# Designing a minibinder for a bacterial methylated-DNA--protein-cysteine methyltransferase

Target sequence: MKKRFSYQTKIGNIYITEDKSSIVGINFKKPLTPAEEVETLLMREAFTQIEEYLAGRRKEFRLPLKPKGTYFQEKVWEELQKIPYGHTVSYKEIAQAIGQPKAMRAVGQANNKNNIAICIPCHRVISADGKLSGYAGGVKVKQFLLDLEREVIKKEGIKNAI

Starting binder, the first incumbent: MKLTKEEAEKELIEFFKQYKEAELEIQARLIIHLFEEQGKRSGKSIREVYQENKEIIKEYDPKLLEIFEEELKRR

Modelled complex:
Amino acid sequence: MKKRFSYQTKIGNIYITEDKSSIVGINFKKPLTPAEEVETLLMREAFTQIEEYLAGRRKEFRLPLKPKGTYFQEKVWEELQKIPYGHTVSYKEIAQAIGQPKAMRAVGQANNKNNIAICIPCHRVISADGKLSGYAGGVKVKQFLLDLEREVIKKEGIKNAI
Amino acid sequence: MKLTKEEAEKELIEFFKQYKEAELEIQARLIIHLFEEQGKRSGKSIREVYQENKEIIKEYDPKLLEIFEEELKRR
């Protein structure tokens, strides 16, 4: 049986879903799939890491993530996880990386359907013109996460130049 | 109502049943959370809870014990 619990963060409520000792969902809206409403130790660890990230103290997540989707979706989500903290790529670049350069629209749909928000960094994919769209938590959350990462990198650059 | 030593040991054994397929670094970090909760319920520090359960962890997997000590130092 899947297990689920909700947490409040400064970007809104998140719902963490666990299955067989892995994180299978981090969502901004309560999923419709059935789950036992219980907090687990793994969810507390995931929430701890998310809070550290939102505070600008964490750049990488160390969690057992198992997003489930179609073969195409999982290929897209795998490529998203290669995008470094503080960097962005275009939907076209992701389509090229998975060997389907004409599939930009489908990549955008897969990006928007990311099961594990934040930890799989779908917020780091933007259109080539810089426009923000297609984020499960909405454009305001996407912009917040991008600004957070940018500000952390900027501050580290200033400190390292001393 | 205080958590007894026997109850705490049972919780740790059930933890191993649930998470034995997870990587050891994950298990270690989760055990830290478990011991923090147990400490609150028993009036003990995390170190006291650890010392009381150290042999159970060692019997389960000596490598996990080493990894746990490394993770604990990061706190």
């Amino acid at each position: 049986m899947k297990k689920r619990f909700s947490y409040q963060t400064k970007i809104g409520n998140i719902y963490i879903t666990e299955d067989k000792s892995s994180i299978v969902g981090i969502n901004f809206k309560k999923p419709l799939t059935p789950a036992e409403e219980v907090e687990t130790l793994l969810m507390r660890e995931a929430f701890t890491q998310i809070e550290e990230y939102l505070a600008g103290r964490r750049k990488e997540f160390r969690l057992p993530l198992k997003p489930k989707g179609t073969y195409f979706q999982e290929k897209v989500w795998e490529e998203l996880q290669k995008i470094p903290y503080g960097h962005t790529v275009s939907y076209k670049e992701i389509a090229q990386a998975i060997g389907q350069p004409k599939a930009m629209r489908a990549v955008g749909q897969a990006n928007n359907k990311n099961n594990i928000a934040i930890c799989i960094p779908c917020h780091r994919v933007i259109s080539a013109d810089g426009k923000l769209s297609g984020y499960a938590g909405g454009v305001k959350v996407k912009q917040f996460l991008l600004d957070l990462e940018r500000e952390v990198i900027k501050k580290e650059g200033i400190k390292n130049a001393i | 109502m205080k958590l007894t030593k026997e109850e705490a040991e049972k919780e740790l054994i059930e933890f191993f049943k649930q998470y034995k397929e997870a990587e050891l670094e994950i298990q270690a970090r989760l055990i830290i959370h478990l011991f923090e909760e147990q400490g609150k319920r028993s009036g003990k520090s995390i170190r006291e809870v650890y010392q009381e359960n150290k042999e159970i962890i060692k019997e389960y997997d000596p490598k996990l014990l080493e990894i746990f000590e490394e993770e604990l130092k990061r706190r």

All structures and binding effects here are model predictions, and experiments might show otherwise.

## Q18->M + Y19->R

In the binder's first helix, Q18 makes a backbone hydrogen bond to target S21, while Y19 hydrogen-bonds to target E18 and rests against S21 and L42. Is this candidate predicted to bind more strongly or more weakly?

Result: Far more weakly. No reliable bound arrangement emerges. Losing the aromatic ring may matter, but the swaps are not tested separately.

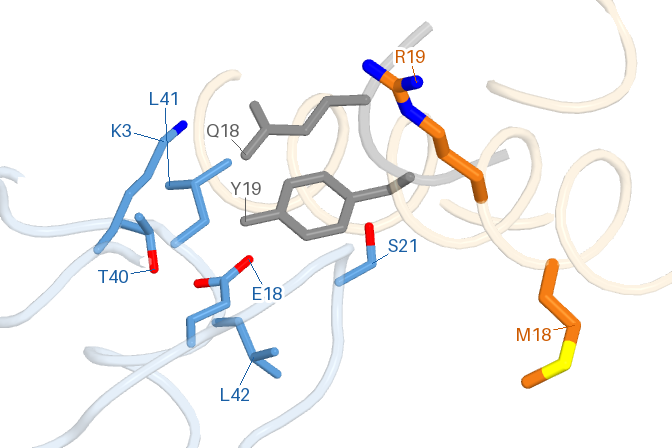
Q18->M + Y19->R overlaid on the incumbent's pose near target E18, S21 and L42, with old side chains gray, new ones orange and target residues blue. The close-ups each come from a single predicted structure, whose polar contacts are dashed; the text counts only contacts that most of the models share.

## L30->Y + R74->I

Binder L30, in helix 2, nestles against target L41, L42 and E45; binder R74 lies near the similarly charged target R62. Before ordering this candidate, should we expect binding to suffer?

Result: Yes, severely. The model cannot place the binder with confidence. Tyrosine may crowd leucine's niche, though R74->I could contribute.

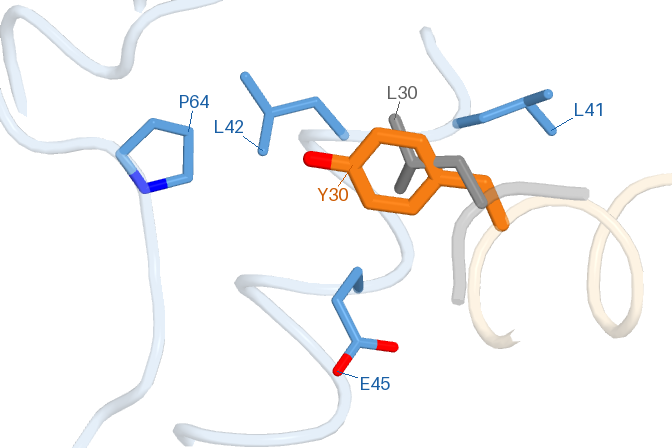
L30->Y beside target L41, L42 and E45.

## R29->N + L34->M

In helix 2, binder R29 forms a salt bridge with target E45 and a hydrogen bond to R62's backbone. Binder L34 touches target L41. Are these swaps bad news for predicted binding?

Result: Neither bad nor good; the incumbent stays. N29 still touches E45 and M34 touches L41. Fresh contacts from binder E25 and I26 to target R62 and L63 may offset the lost bonds.

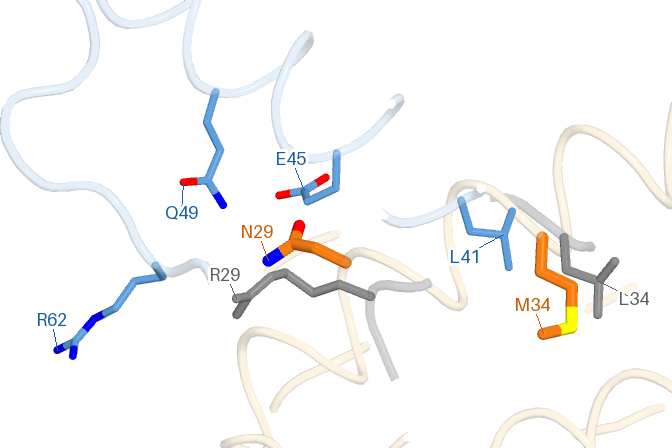
R29->N + L34->M near target L41, E45 and R62.

## E71->Q

Binder E71, in helix 4, only grazes target R62. Does the model make this candidate stronger or weaker?

Result: Neither, so the swap is dropped. Q71 has no lasting target contact, suggesting that this peripheral charge contributes little.

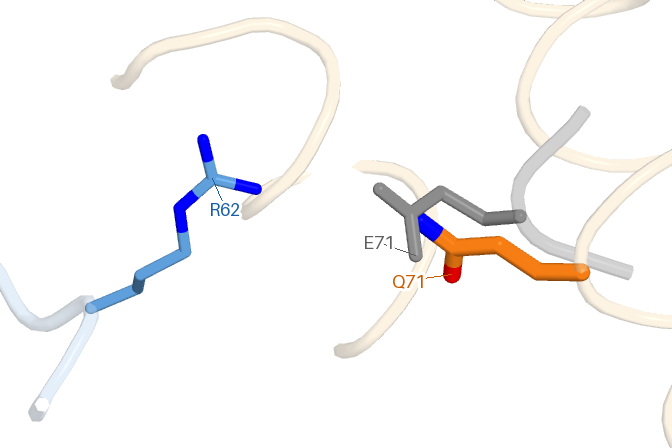
E71->Q near target R62.

## I26->L

Binder I26, in helix 2, lies against target P64. Does this swap hurt predicted binding?

Result: No, it helps, and this becomes the incumbent. L26 keeps the P64 contact and binder R29 gains a salt bridge to target E52, although binder Y19 loses its contacts with target E18 and L42. Leucine's different branching may seat the helix better.

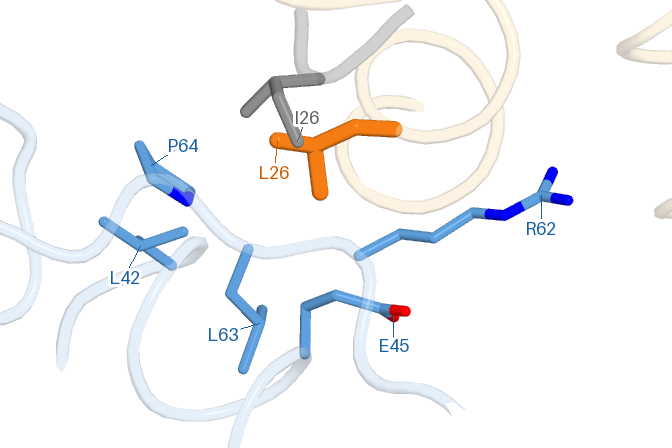
I26->L among target L42, E45 and P64.

## Y19->Q

Binder Y19 now leans only on target S21. Is replacing it bad news in the model?

Result: Yes, very bad. No dependable complex forms. Glutamine can hydrogen-bond but lacks a broad ring, so tyrosine's shape probably matters.

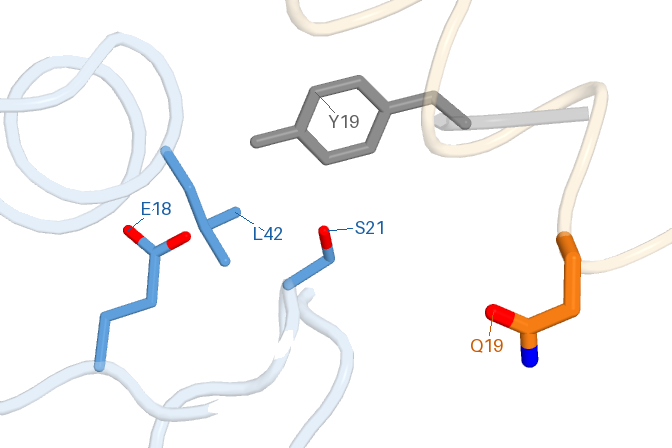
Y19->Q overlaid on the incumbent's pose near target E18, S21 and L42.

## A22->L

Binder A22 sits in the loop between the first two helices, without a persistent target contact. Should we expect a stronger binder or a weaker one?

Result: A stronger one, and the swap is kept. L22 reaches target P64, and binder Y19 regains target E18 and L42, though binder E36 loses a salt bridge to target R44. The longer nonpolar side chain probably covers proline surface that alanine cannot reach.

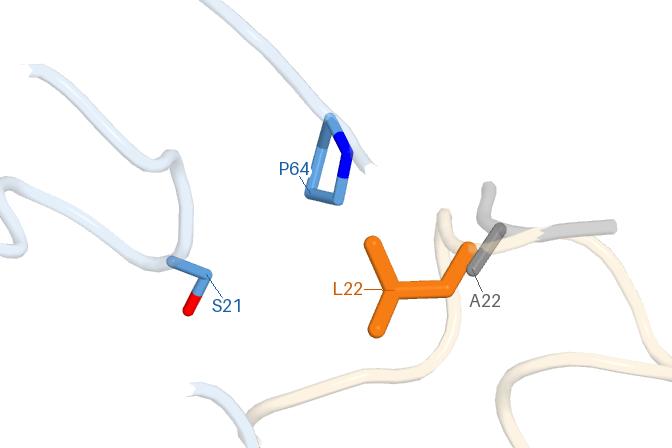
A22->L near target S21 and P64.

## E23->P

Binder E23, in the same loop, has no regular partner on the target. Before this goes on the order sheet, is binding predicted to suffer?

Result: No, it is essentially neutral, and E23 stays. Proline also makes no lasting contact, and the loop apparently tolerates its rigidity.

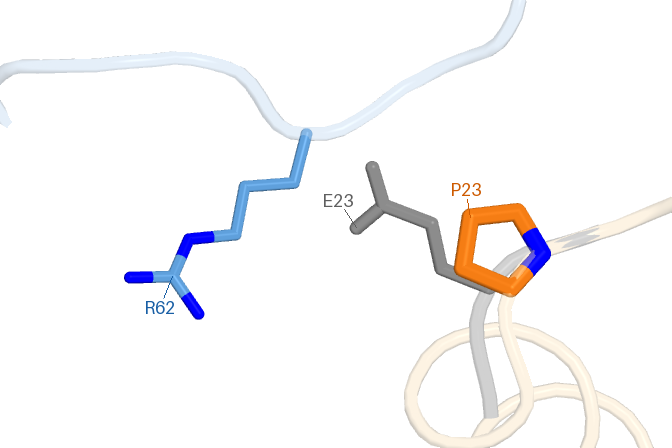
E23->P near target R62.

## F15->T + E37->Q

Binder F15, in helix 1, contacts target L41, while binder E37, in helix 2, now just brushes target R44. Is this pair bad news for modelled binding?

Result: No, it is good news, and both swaps are carried forward. T15 still meets L41, and Q37 lightly touches target E39 and L41. A smaller side chain or a removed charge may suit this edge, but neither swap can take sole credit.

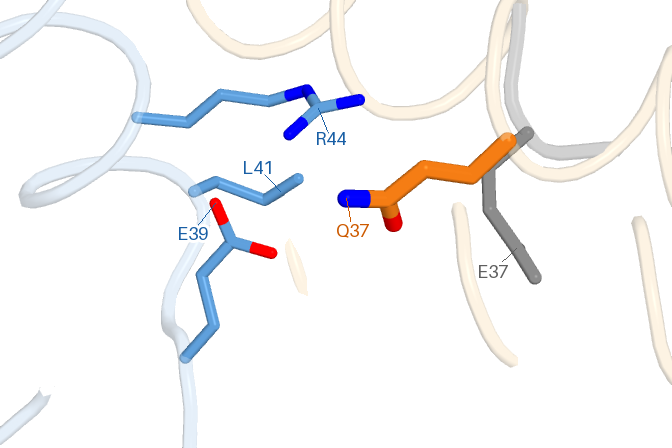
E37->Q near target E39, L41 and R44.

## Y19->G + Q37->E

Binder Y19 hydrogen-bonds to target E18 and touches S21 and L42; binder Q37 skims target E39 and L41. Is the prediction stronger or weaker?

Result: Much weaker. E37 forms a salt bridge with target R44, but G19 loses hold of the target. Removing the ring is the likelier cause, given the other swaps there.

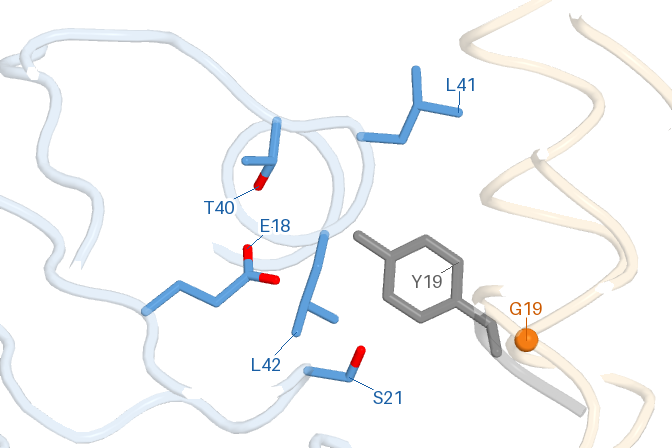
Y19->G near target E18, S21 and L42.

## L22->Y

Binder L22 sits against target P64. Does tyrosine here harm predicted binding?

Result: Yes, binding suffers. Y22 keeps P64 and hydrogen-bonds to target S22 and the backbone of S21. However, binder T15 loses target L41, and binder Y19 loses its bond to target E18. The larger ring may nudge helix 1 out of place.

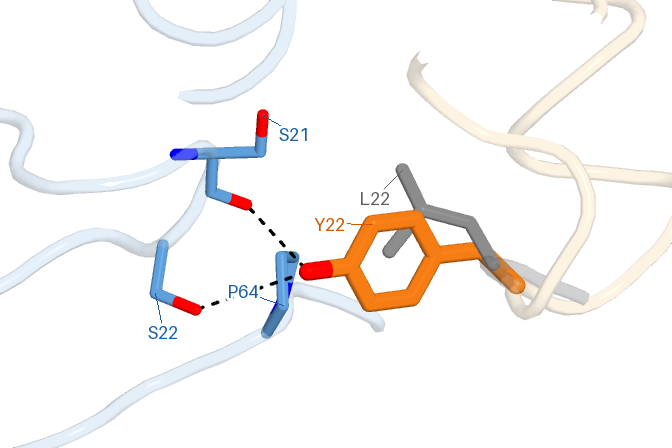
L22->Y beside target S21, S22 and P64.

## Q18->V + L30->W

Binder Q18 has its backbone hydrogen bond to target S21, and binder L30 fits against target L41, L42 and E45. Are these swaps bad news for computed binding?

Result: Yes, very much so. The model finds no convincing docked position. As with tyrosine, a bulky ring may overfill position 30, although valine's poor helix-forming tendency could also matter.

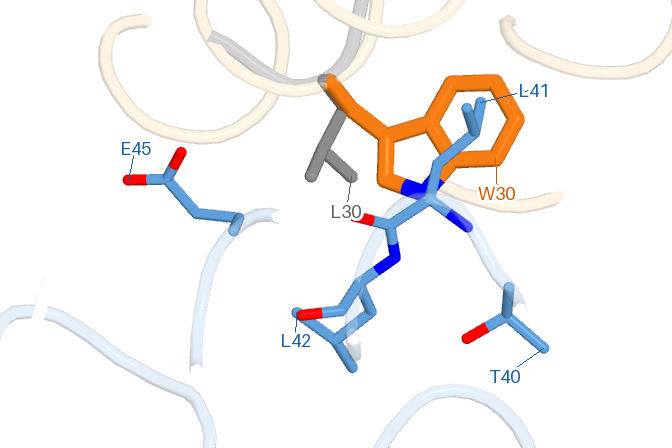
L30->W overlaid on the incumbent's pose near target L41, L42 and E45.

## S45->T

Binder S45 lies in a loop clear of the target. Is this candidate expected to be stronger or weaker?

Result: Neither, and the incumbent stands. T45 also stays clear, so its extra methyl group probably has little to act on.

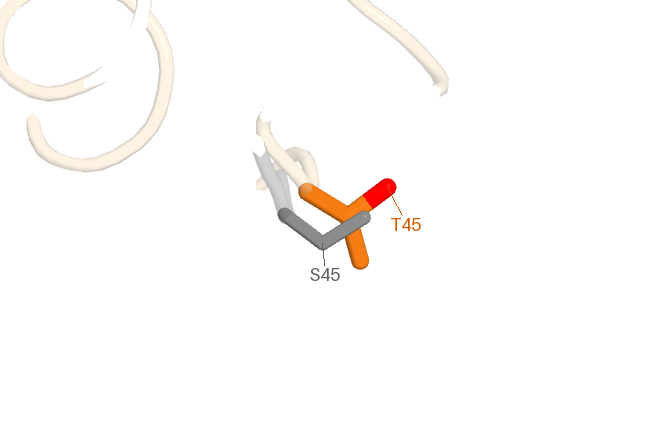
S45->T, with no target residue close enough to draw.

## M1->H + E9->K

Neither binder M1, at the chain's start, nor E9, in helix 1, engages the target. Should we expect binding to suffer if we order this pair?

Result: No, predicted binding improves, and both swaps join the incumbent. Neither new residue engages the target either, so the contacts do not explain the gain.

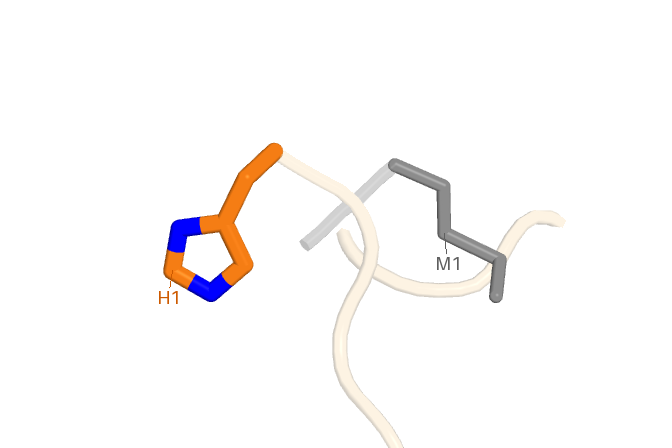
M1->H with the old binder overlaid on the new pose and no target residue close enough to draw.

## Y19->F

Binder Y19 hydrogen-bonds to target E18 and now lies against S21, L41 and L42. Is removing its hydroxyl bad news in the model?

Result: Yes, the loss is large. F19 retains only L41, and binder T15, Q18 and L30 also lose contacts. A ring alone seems insufficient; the hydroxyl may help orient it and its neighbors.

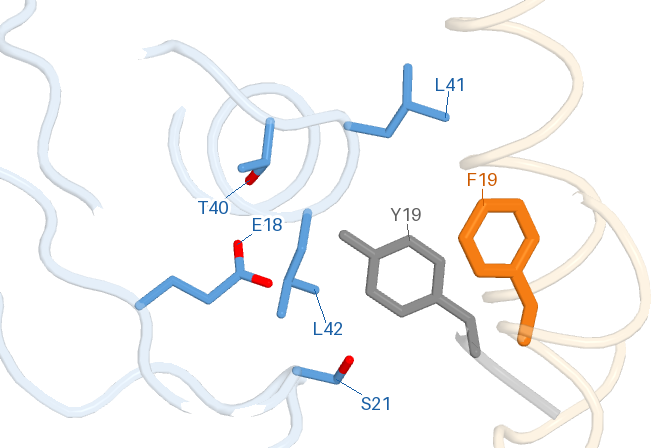
Y19->F near target E18, S21, L41 and L42.

## Q18->E

Binder Q18 holds target S21 through a backbone hydrogen bond. Does glutamate make a stronger or weaker predicted binder?

Result: Neither, so Q18 remains. The bond survives, probably because it depends little on the side chain, and the new negative charge near the target's own E18 appears tolerated.

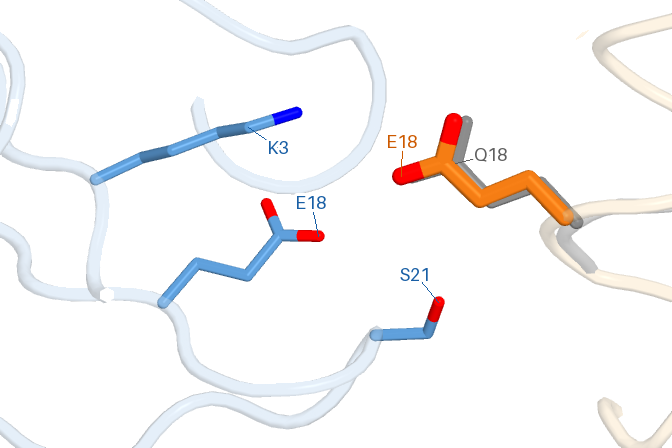
Q18->E near target K3, E18 and S21.

## E23->P

In the present incumbent, binder E23 makes glancing contact with target R62. Does proline hurt modelled binding in this setting?

Result: No, it is again neutral and is not kept. The faint contact disappears, suggesting it contributes little.

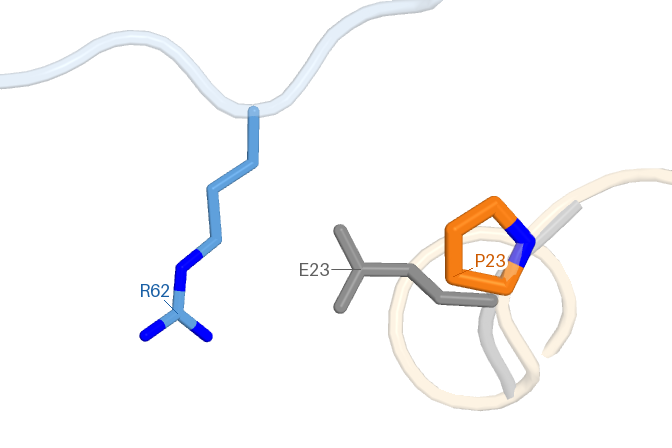
E23->P near target R62.

## I56->L

Binder I56, in helix 3, sits away from the interface. Is this swap bad news for predicted binding?

Result: Neither bad nor good, and I56 stays. Leucine also remains off the interface and probably fills a similar nonpolar role.

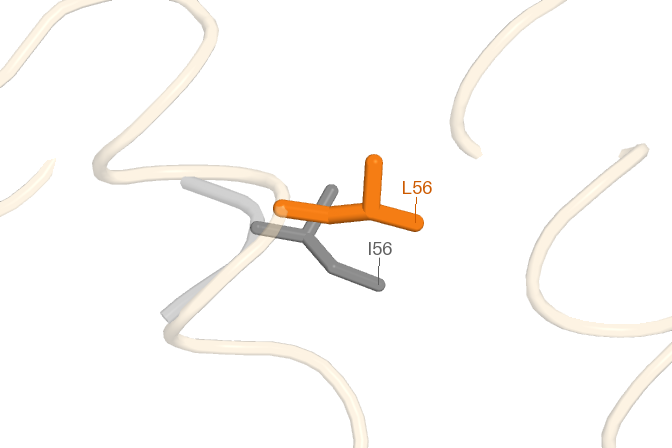
I56->L, with no target residue close enough to draw.

## The final design

The best design carries M1->H + E9->K + F15->T + A22->L + I26->L + E37->Q. It is predicted to bind far better than the starting design, with a confidently modelled interface.

Final sequence: HKLTKEEAKKELIETFKQYKELELELQARLIIHLFEQQGKRSGKSIREVYQENKEIIKEYDPKLLEIFEEELKRR

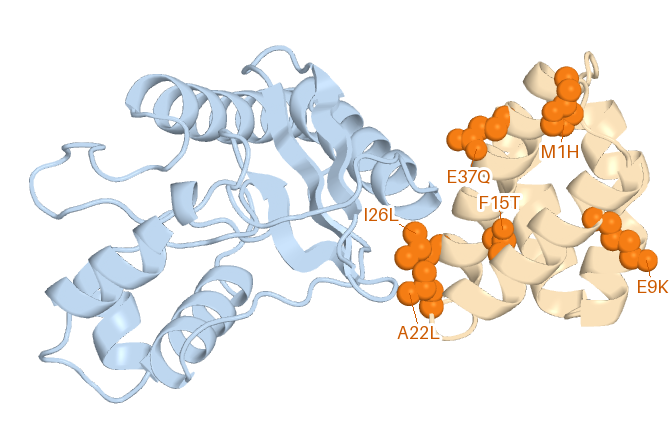
The final complex, with the target pale blue, the binder pale orange and side chains that differ from the start shown as orange spheres.

## What does this target want from a binder?

The predictions favor nonpolar cover for target L41, L42 and P64. Binder L30 meets both leucines, T15 and L34 flank L41, and leucines at binder positions 22 and 26 cover P64.

They strongly favor tyrosine at binder position 19, with its ring against target S21, L41 and L42 and its hydroxyl bonded to E18. Every candidate replacing it fares far worse, even with phenylalanine.

Polar contacts complete the modelled interface: binder R29 pairs with target E45 and E52, binder H33 hydrogen-bonds to E45, and binder E25 pairs with target R62. Position 29 looks more forgiving, at least when N29 accompanies M34.

The predictions discourage tyrosine at binder position 22 and probably large aromatics at 30, although those appear only in paired swaps. Extra hydrogen bonds or salt bridges do not appear to make up for disturbing the contacts around binder Y19.